The target is a 3D domain-containing protein from Chloroflexota: MQDPVNEVLSYGTRLVYRTVDTPDGPREYWRKLRMYATSYHPAALGGDDVTATGARLTKGIVAINPRIVPYGTVLYVEGYGEGLAADTGGPRSTPYWIDLGYDDDNYRRWSRYVDVYLLAPPPENIPLLLP

The starting nanobody, numbered sequentially along its chain, is: QVQLVESGGGLVQAGGSLRLSCAASGFTLSNYDVRWYRQAPGKEREWVAAIIHGVGSSYYADSVKGRFTISRDNAKNTVYLQMNSLKPEDTAVYYCNVVEYLGYGRRNQYWGQGTQVTVSA

Predicted complex (target, then binder):
């Protein structure tokens, strides 16, 4: 049985939106991914808190594989909250990985698979074919 | 041994242009994120621009958007910063920076020695 949320290009080029309940109310999403989540914070990076896209690393910034999740994507992970895809990192054992950003004083360790909801609206110029 | 060498700095009048170069040895720059930073006297070093490994998306600090362009020439293993419409507040030492991602959230950074840009009124 195929999850309809994962069917970004079912018939034609229109995205199909669905809803996820969040603590701040329902949010529409255009893609749902199962990703291996880890976490990071500036002290683990020697104090350099500038991400790949120039954002400052704080809670709410996430690192992604840009071939899977476009930069500029706003996403939701239960237990973490809303994130902005604004960083990247080195290779992992799966291309479906996410690194959840924190400040030094609110860091929480993550080491598990999670559902990642890519929230509407999608960033500009998403590829017509998504992996 | 990894080495980054910046060049192309100098004195220029406001409204003018300069192109900075960052040439690398010991790295294939297209495999890494390359960033430009700058440091004015009495100020902290600040991020200016980045070009991302792979497809090469570019990002800019708000203070330079629309005026500066970062680019890469893979054949020369060199990254450029084209600086147009320069202002006196762009006066700084400009540094090239390479990020090596090691996994598990770890990173190494490599820095050049910098090139001076001075913009006169």
């Amino acid at each position: 049985m195929q999850d309809p949320v994962n069917e970004v290009l079912s018939y034609g080029t229109r995205l199909v939106y669905r809803t996820v309940d969040t603590p701040d109310g329902p949010r529409e999403y255009w893609r749902k991914l199962r990703m291996y989540a880890t976490s990071y914070h500036p002290a683990a990076l020697g104090g350099d808190d500038v991400t790949a896209t120039g954002a400052r690393l704080t809670k709410g910034i996430v690192a992604i594989n840009p071939r899977i999740v476009p930069y500029g994507t706003v996403l939701y992970v239960e237990g973490y909250g809303e994130g902005l895809a604004a960083d990247t990192g080195g290779p992992r054992s799966t291309p479906y990985w996410i690194d959840l950003g924190y400040d030094d004083d609110n860091y929480r360790r993550w080491s598990r698979y999670v559902d990642v909801y890519l929230l509407a609206p999608p960033p500009e110029n998403i590829p017509l074919l998504l992996p | 041994q990894v080495q980054l060498v910046e060049s192309g700095g100098g004195l220029v009048q406001a409204g003018g242009s300069l192109r900075l170069s960052c040439a690398a040895s010991g790295f294939t720059l297209s495999n890494y994120d390359v960033r430009w930073y700058r440091q004015a006297p009495g100020k902290e070093r600040e991020w200016v621009a980045a070009i991302i490994h792979g497809v090469g998306s570019s990002y800019y600090a708000d203070s330079v958007k629309g005026r500066f362009t970062i680019s890469r020439d893979n054949a020369k293993n060199t990254v450029y910063l084209q600086m147009n419409s320069l202002k006196p507040e762009d006066t700084a030492v400009y540094y090239c920076n390479v990020v090596e991602y090691l996994g598990y959230g770890r990173r190494n950074q490599y820095w050049g020695q910098g090139t001076q840009v001075t913009v006169s009124a």

All structures and binding outcomes here are computational predictions, and none has been measured.

The first design applies p.Tyr59Asp in CDR2 and p.Tyr101Phe in CDR3 to the starting nanobody, which serves as the baseline. Predicted affinity decreases sharply. In the baseline, Tyr59 rests against target Thr53, and Tyr101 lies along the target loop of Thr88, Gly89 and Gly90. The variant cannot be placed reliably, so its contacts are unknown. Trading a broad ring for a short acid may cost packing at position 59, but the hydroxyl lost at 101 could also matter.

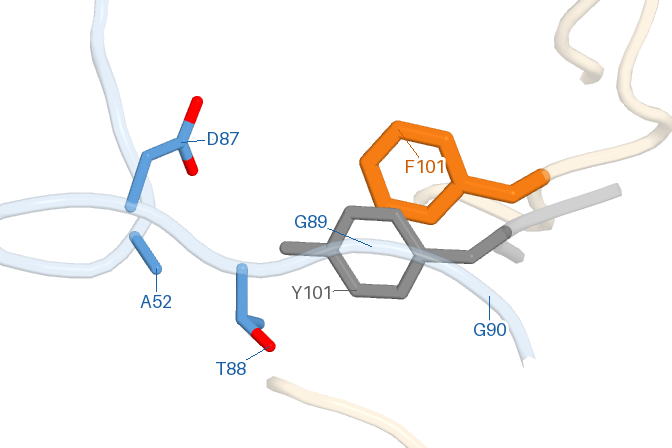
The p.Tyr101Phe edit is overlaid on the baseline pose near target Thr88, Gly89 and Gly90, with the old side chain gray, the new one orange and target residues blue. These views use one predicted model apiece and draw its polar contacts as dashes; the text goes by what most predictions agree on, which may be fewer bonds.

Pairing p.Ile52Val in CDR2 with p.Arg107His in CDR3 gives a design that ranks far worse. Baseline Ile52 touches target Ala52 and Tyr71. Arg107 leans on target Leu45, forms a salt bridge with Asp87 and hydrogen-bonds to the Thr88 backbone. No dependable complex emerges after the edits. Both replacements are shorter, and a mostly neutral histidine is unlikely to reproduce arginine's charge pairing.

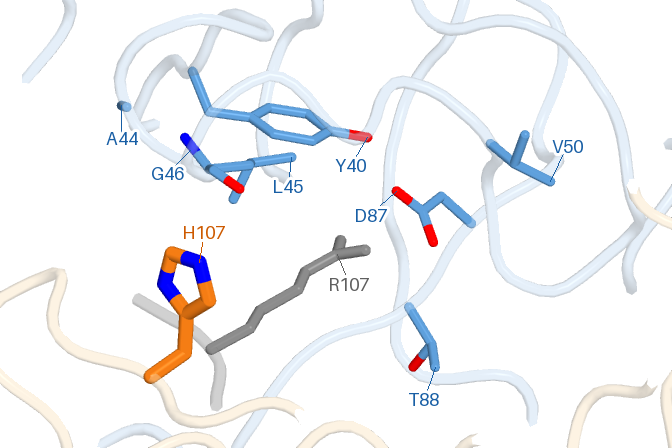
The p.Arg107His edit is overlaid on the baseline pose beside target Leu45, Asp87 and Thr88.

With p.Tyr59Arg and p.Tyr101Phe, predicted affinity decreases steeply. The binding arrangement is too uncertain to show what becomes of the contacts with target Thr53 and the Thr88 to Gly90 loop. Opposite charges at binder position 59 fare alike, which suggests that the trouble lies in losing that tyrosine, in the shared Phe101, or in both.

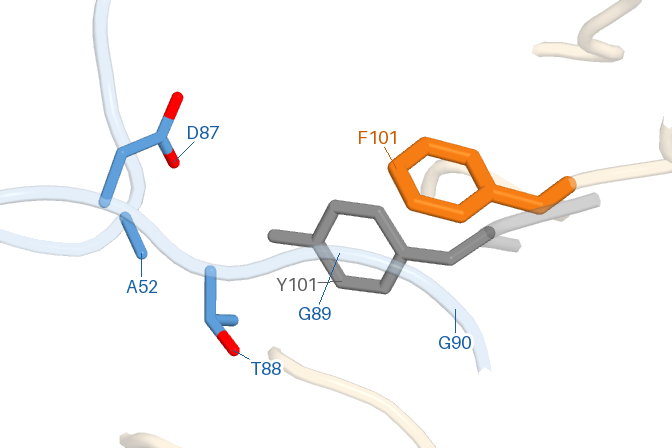
Target Thr88, Gly89 and Gly90 appear with p.Tyr101Phe, superimposed on the baseline pose.

The next design carries p.Tyr101Arg and p.Gly105Ser, both in CDR3. It ranks far better and becomes the baseline. Arg101 keeps tyrosine's packing against target Thr88 and Gly89 while adding a salt bridge to Asp87 and a hydrogen bond to the Thr88 backbone. Where Gly105 only grazed the target, Ser105 meets target Tyr40 and hydrogen-bonds to Asp99. The binder's Arg107 also gains a salt bridge to target Asp48 and a hydrogen bond to the Val50 backbone. Supplying partners for these acidic groups plausibly helps, though neither edit can be credited alone.

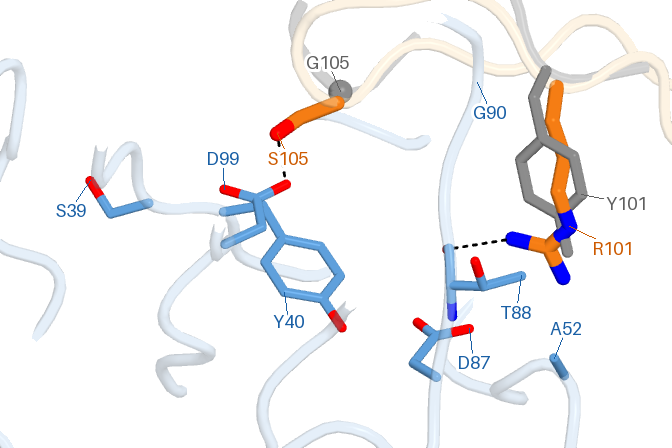
The p.Tyr101Arg and p.Gly105Ser edits are shown among target Tyr40, Asp87, Thr88 and Asp99.

In CDR2, p.Ile52Leu and p.Tyr59Met together bring a large decrease in predicted affinity. Leu52 retains isoleucine's contact with target Ala52 and also reaches Tyr71, while Met59 sits against target Thr53 as tyrosine did. These contacts do not explain the loss. One possibility is that flexible methionine covers the surface less well than a flat, rigid ring.

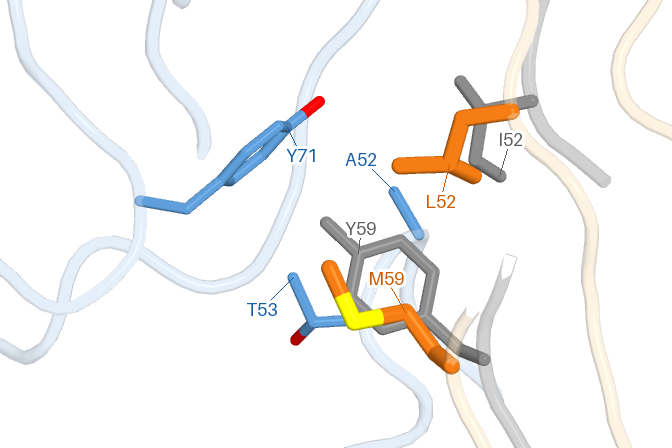
Target Ala52, Thr53 and Tyr71 are drawn around p.Ile52Leu and p.Tyr59Met.

A design with p.Arg101Glu and p.Ser105His ranks far worse than the baseline. It yields no trustworthy pose, so any explanation rests on the old contacts. Glutamate puts a negative charge where Arg101 paired with target Asp87, probably turning attraction into repulsion. Histidine may also be too bulky for serine's place beside target Tyr40 and Asp99.

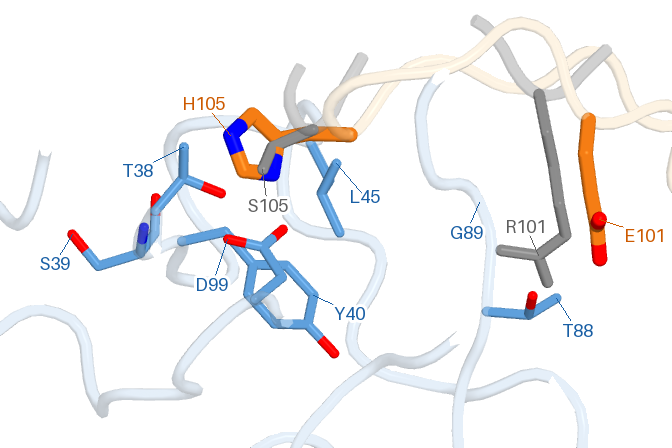
The p.Arg101Glu and p.Ser105His edits appear with target Tyr40, Thr88, Gly89 and Asp99.

When p.Arg35Ser in CDR1 accompanies p.Gly103Tyr in CDR3, predicted affinity decreases greatly. Arg35 provided a salt bridge to target Asp48 and a hydrogen bond to the Val50 backbone, whereas the short serine makes no lasting contact. Tyr103, like the glycine before it, only brushes the target near Pro91. A new backbone hydrogen bond between binder Tyr104 and target Arg92 apparently cannot make up for the missing arginine.

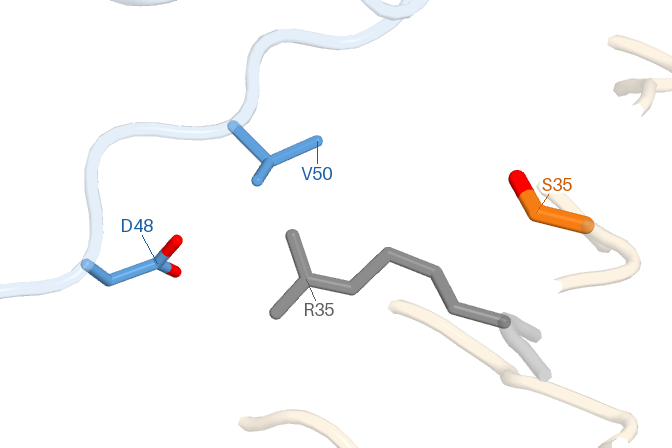
The p.Arg35Ser edit is shown next to target Asp48 and Val50.

Next come p.Arg101Tyr and p.Gly103Glu. Predicted affinity increases, and both edits are carried forward. The restored Tyr101 lies against target Thr88 and Gly89 without arginine's polar bonds, and Glu103 merely skims target Pro91. Elsewhere, binder Tyr104 gains a backbone hydrogen bond to target Arg92, and Arg107 exchanges its bonds to target Asp48 and Val50 for one to the Thr88 backbone. Ser105 loses its hydrogen bond to target Asp99. The edited side chains' own contacts do not account for the gain, which may come from the way CDR3 settles as a whole.

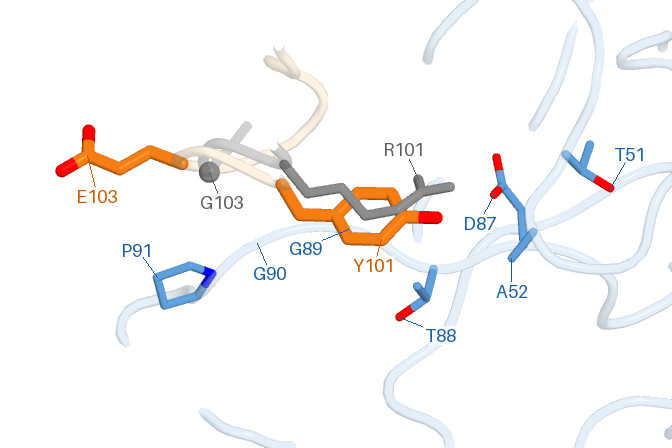
Target Asp87, Thr88, Gly89 and Pro91 accompany p.Arg101Tyr and p.Gly103Glu.

Combining p.Glu103Ser with p.Ser105Gly makes the design rank worse. Ser103 has no persistent contact, and Gly105 gives up serine's packing against target Tyr40. The effects extend to their neighbours: binder Leu102 and Tyr104 both lose backbone hydrogen bonds with target Gly90, and Tyr104 leaves target Thr38. Glu103, Ser105 or both may therefore help hold CDR3 in a shape that pairs with the target backbone.

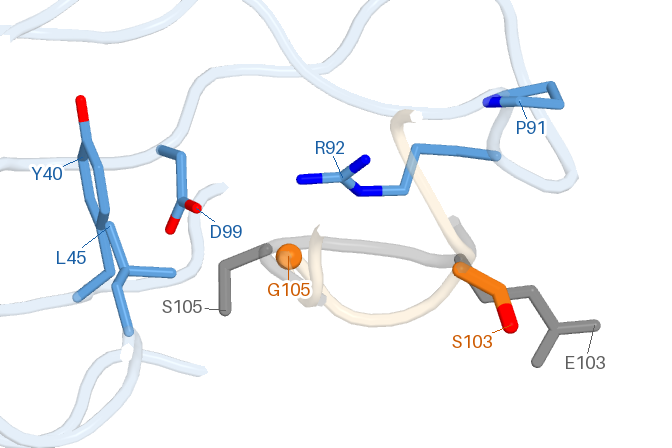
The p.Glu103Ser and p.Ser105Gly edits are drawn with target Tyr40, Leu45, Pro91 and Arg92.

The edits p.Tyr59Leu and p.Tyr101Asp produce a steep decrease in predicted affinity. They remove the rings that rested on target Thr53 and on Thr88 and Gly89, and the resulting complex is too uncertain to read. Aspartate at binder position 101 could be repelled by target Asp87, while leucine, though hydrophobic, may be a poor substitute for tyrosine's flat face.

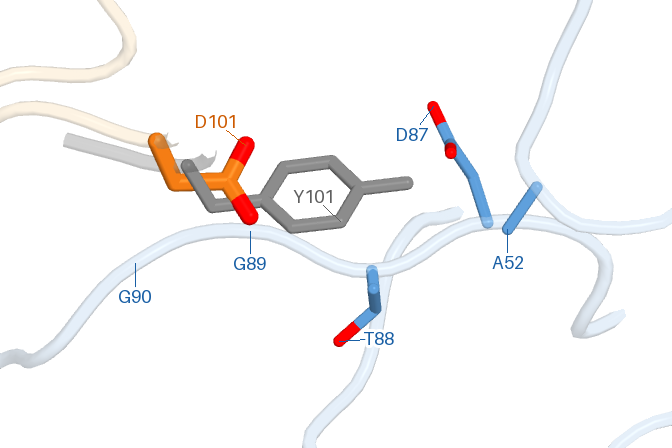
The p.Tyr101Asp edit is laid onto the baseline pose near target Asp87, Thr88 and Gly89.

At the same positions, p.Tyr59Ser and p.Tyr101Gln give a design that ranks far worse. Again there is no reliable placement to compare with the tyrosines' contacts at target Thr53, Thr88 and Gly89. Both replacements are neutral and can form hydrogen bonds, so lost packing surface is a likelier cause here than charge repulsion.

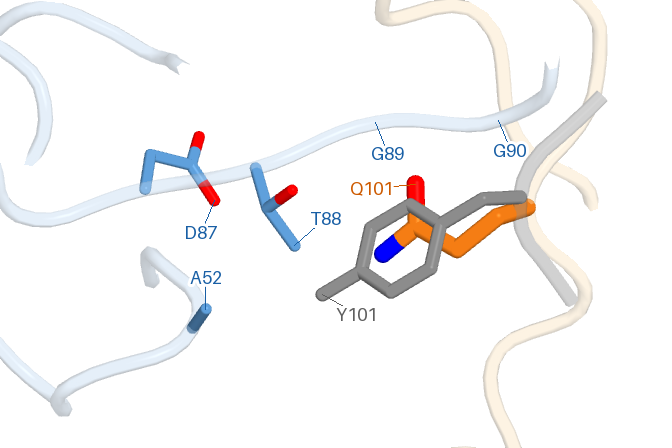
Target Asp87, Thr88, Gly89 and Gly90 are shown around p.Tyr101Gln.

Another design introduces p.Tyr101Trp and p.Arg107Tyr, and its predicted affinity decreases sharply. Its contacts cannot be assigned with confidence. Tyrosine at 107 lacks the charge that let arginine pair with target Asp87, and tryptophan may be too large for Tyr101's seat on target Thr88 and Gly89. Either change could be responsible.

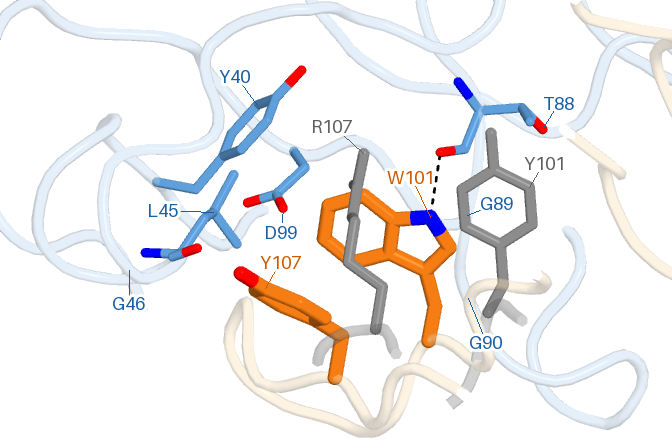
The p.Tyr101Trp and p.Arg107Tyr edits appear beside target Leu45, Thr88 and Gly89.

With p.Ile52Pro in CDR2 and p.Tyr104Gly in CDR3, the design ranks better and becomes the baseline. Pro52 nestles against target Tyr71, where isoleucine touched target Ala52, and binder Val55 now joins it on that ring. Gly104 sheds tyrosine's packing against target Thr38 and Arg92 but keeps the backbone hydrogen bonds to Gly90 and Arg92, so these bonds need no large side chain. Proline often fits well against aromatic rings, and glycine may ease the turn of CDR3, although their contributions cannot be separated.

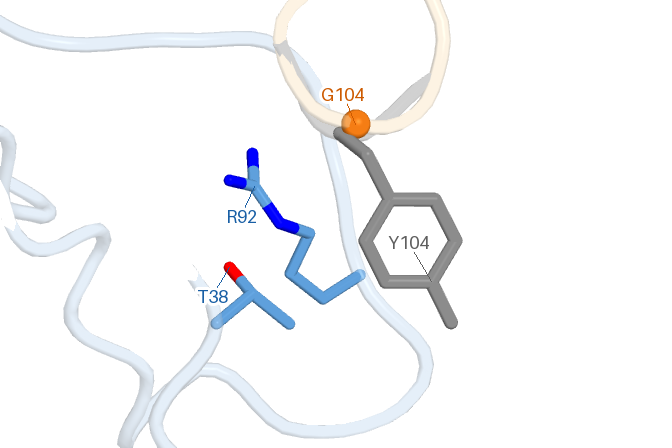
The p.Tyr104Gly edit is shown with target Thr38 and Arg92.

Adding p.Ser105Pro and p.Gln109Asn in CDR3 leaves predicted affinity essentially unchanged, and the baseline stays. Pro105 loses serine's contact with target Tyr40 and only grazes Leu45, Arg92 and Asp99. Asn109, one methylene shorter than glutamine, no longer hydrogen-bonds to target Asp48. These two contacts may contribute little, or proline's stiffening of the loop may offset their loss.

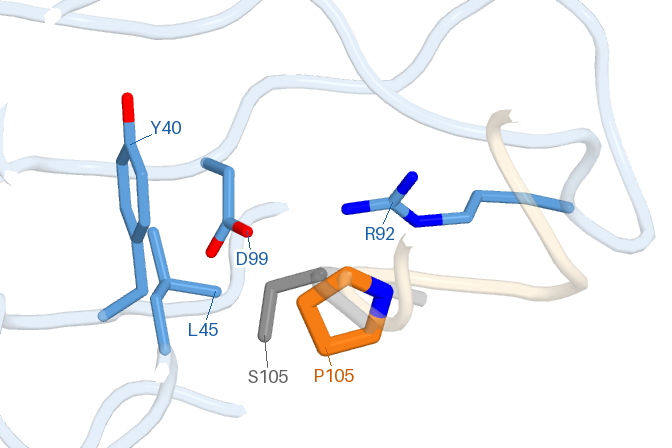
Target Tyr40, Leu45, Arg92 and Asp99 surround p.Ser105Pro.

The combination of p.Tyr59Ser and p.Tyr101Phe ranks far worse. Phe101 preserves tyrosine's packing against target Thr88 and Gly89, but Ser59 scarcely reaches target Thr53, and binder Pro52 and Val55 both come away from target Tyr71. New contacts from binder Arg35 to target Val50 and from the Gly104 backbone to target Pro91 do not rescue the design. The pattern points to weakened CDR2 packing, though a cost from Phe101 cannot be excluded.

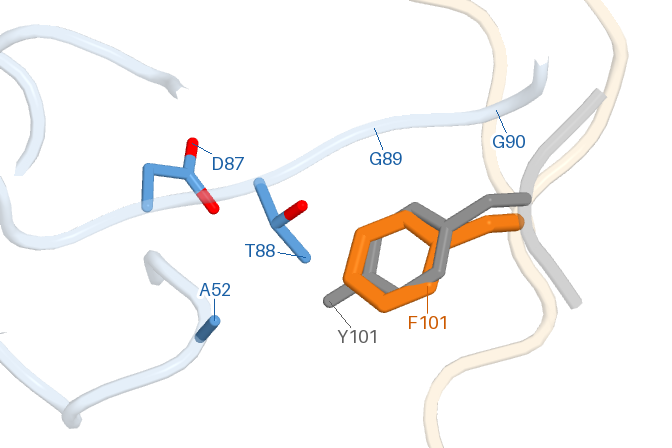
The p.Tyr101Phe edit is drawn beside target Thr88, Gly89 and Gly90.

The best design overall carries p.Ile52Pro, p.Gly103Glu, p.Tyr104Gly and p.Gly105Ser. It ranks far better than the starting nanobody and has a confidently predicted interface. Its sequence is: QVQLVESGGGLVQAGGSLRLSCAASGFTLSNYDVRWYRQAPGKEREWVAAIPHGVGSSYYADSVKGRFTISRDNAKNTVYLQMNSLKPEDTAVYYCNVVEYLEGSRRNQYWGQGTQVTVSA

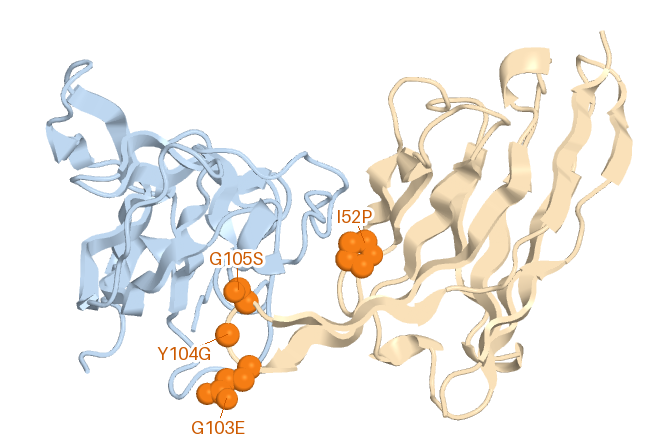
The whole final complex shows the target in pale blue and the binder in pale orange, with side chains that differ from the start as orange spheres.

For this target, the predictions favor long, positively charged side chains at binder positions 35 and 107, where arginines pair with target Asp48 and Asp87 and also bond to the backbone. Gln109 adds a hydrogen bond to target Asp48 that may be dispensable. They also favor a packed surface made of framework Trp47 on target Val50, Thr53 and Gly54, Tyr59 on target Thr53, and compact Pro52 and Val55 on target Tyr71.

In CDR3, the favored designs place tyrosine or arginine at 101 against target Thr88 and Gly89. The best also pairs the backbones of Leu102 and Gly104 with target Gly90, keeps a small serine at 105 beside target Tyr40, and retains Glu103, perhaps for loop shape. The predictions argue against replacing Arg35, Arg107 or Tyr59, and against putting an acid at 101 near target Asp87. Because the edits come in pairs, each of these single-position preferences remains an inference.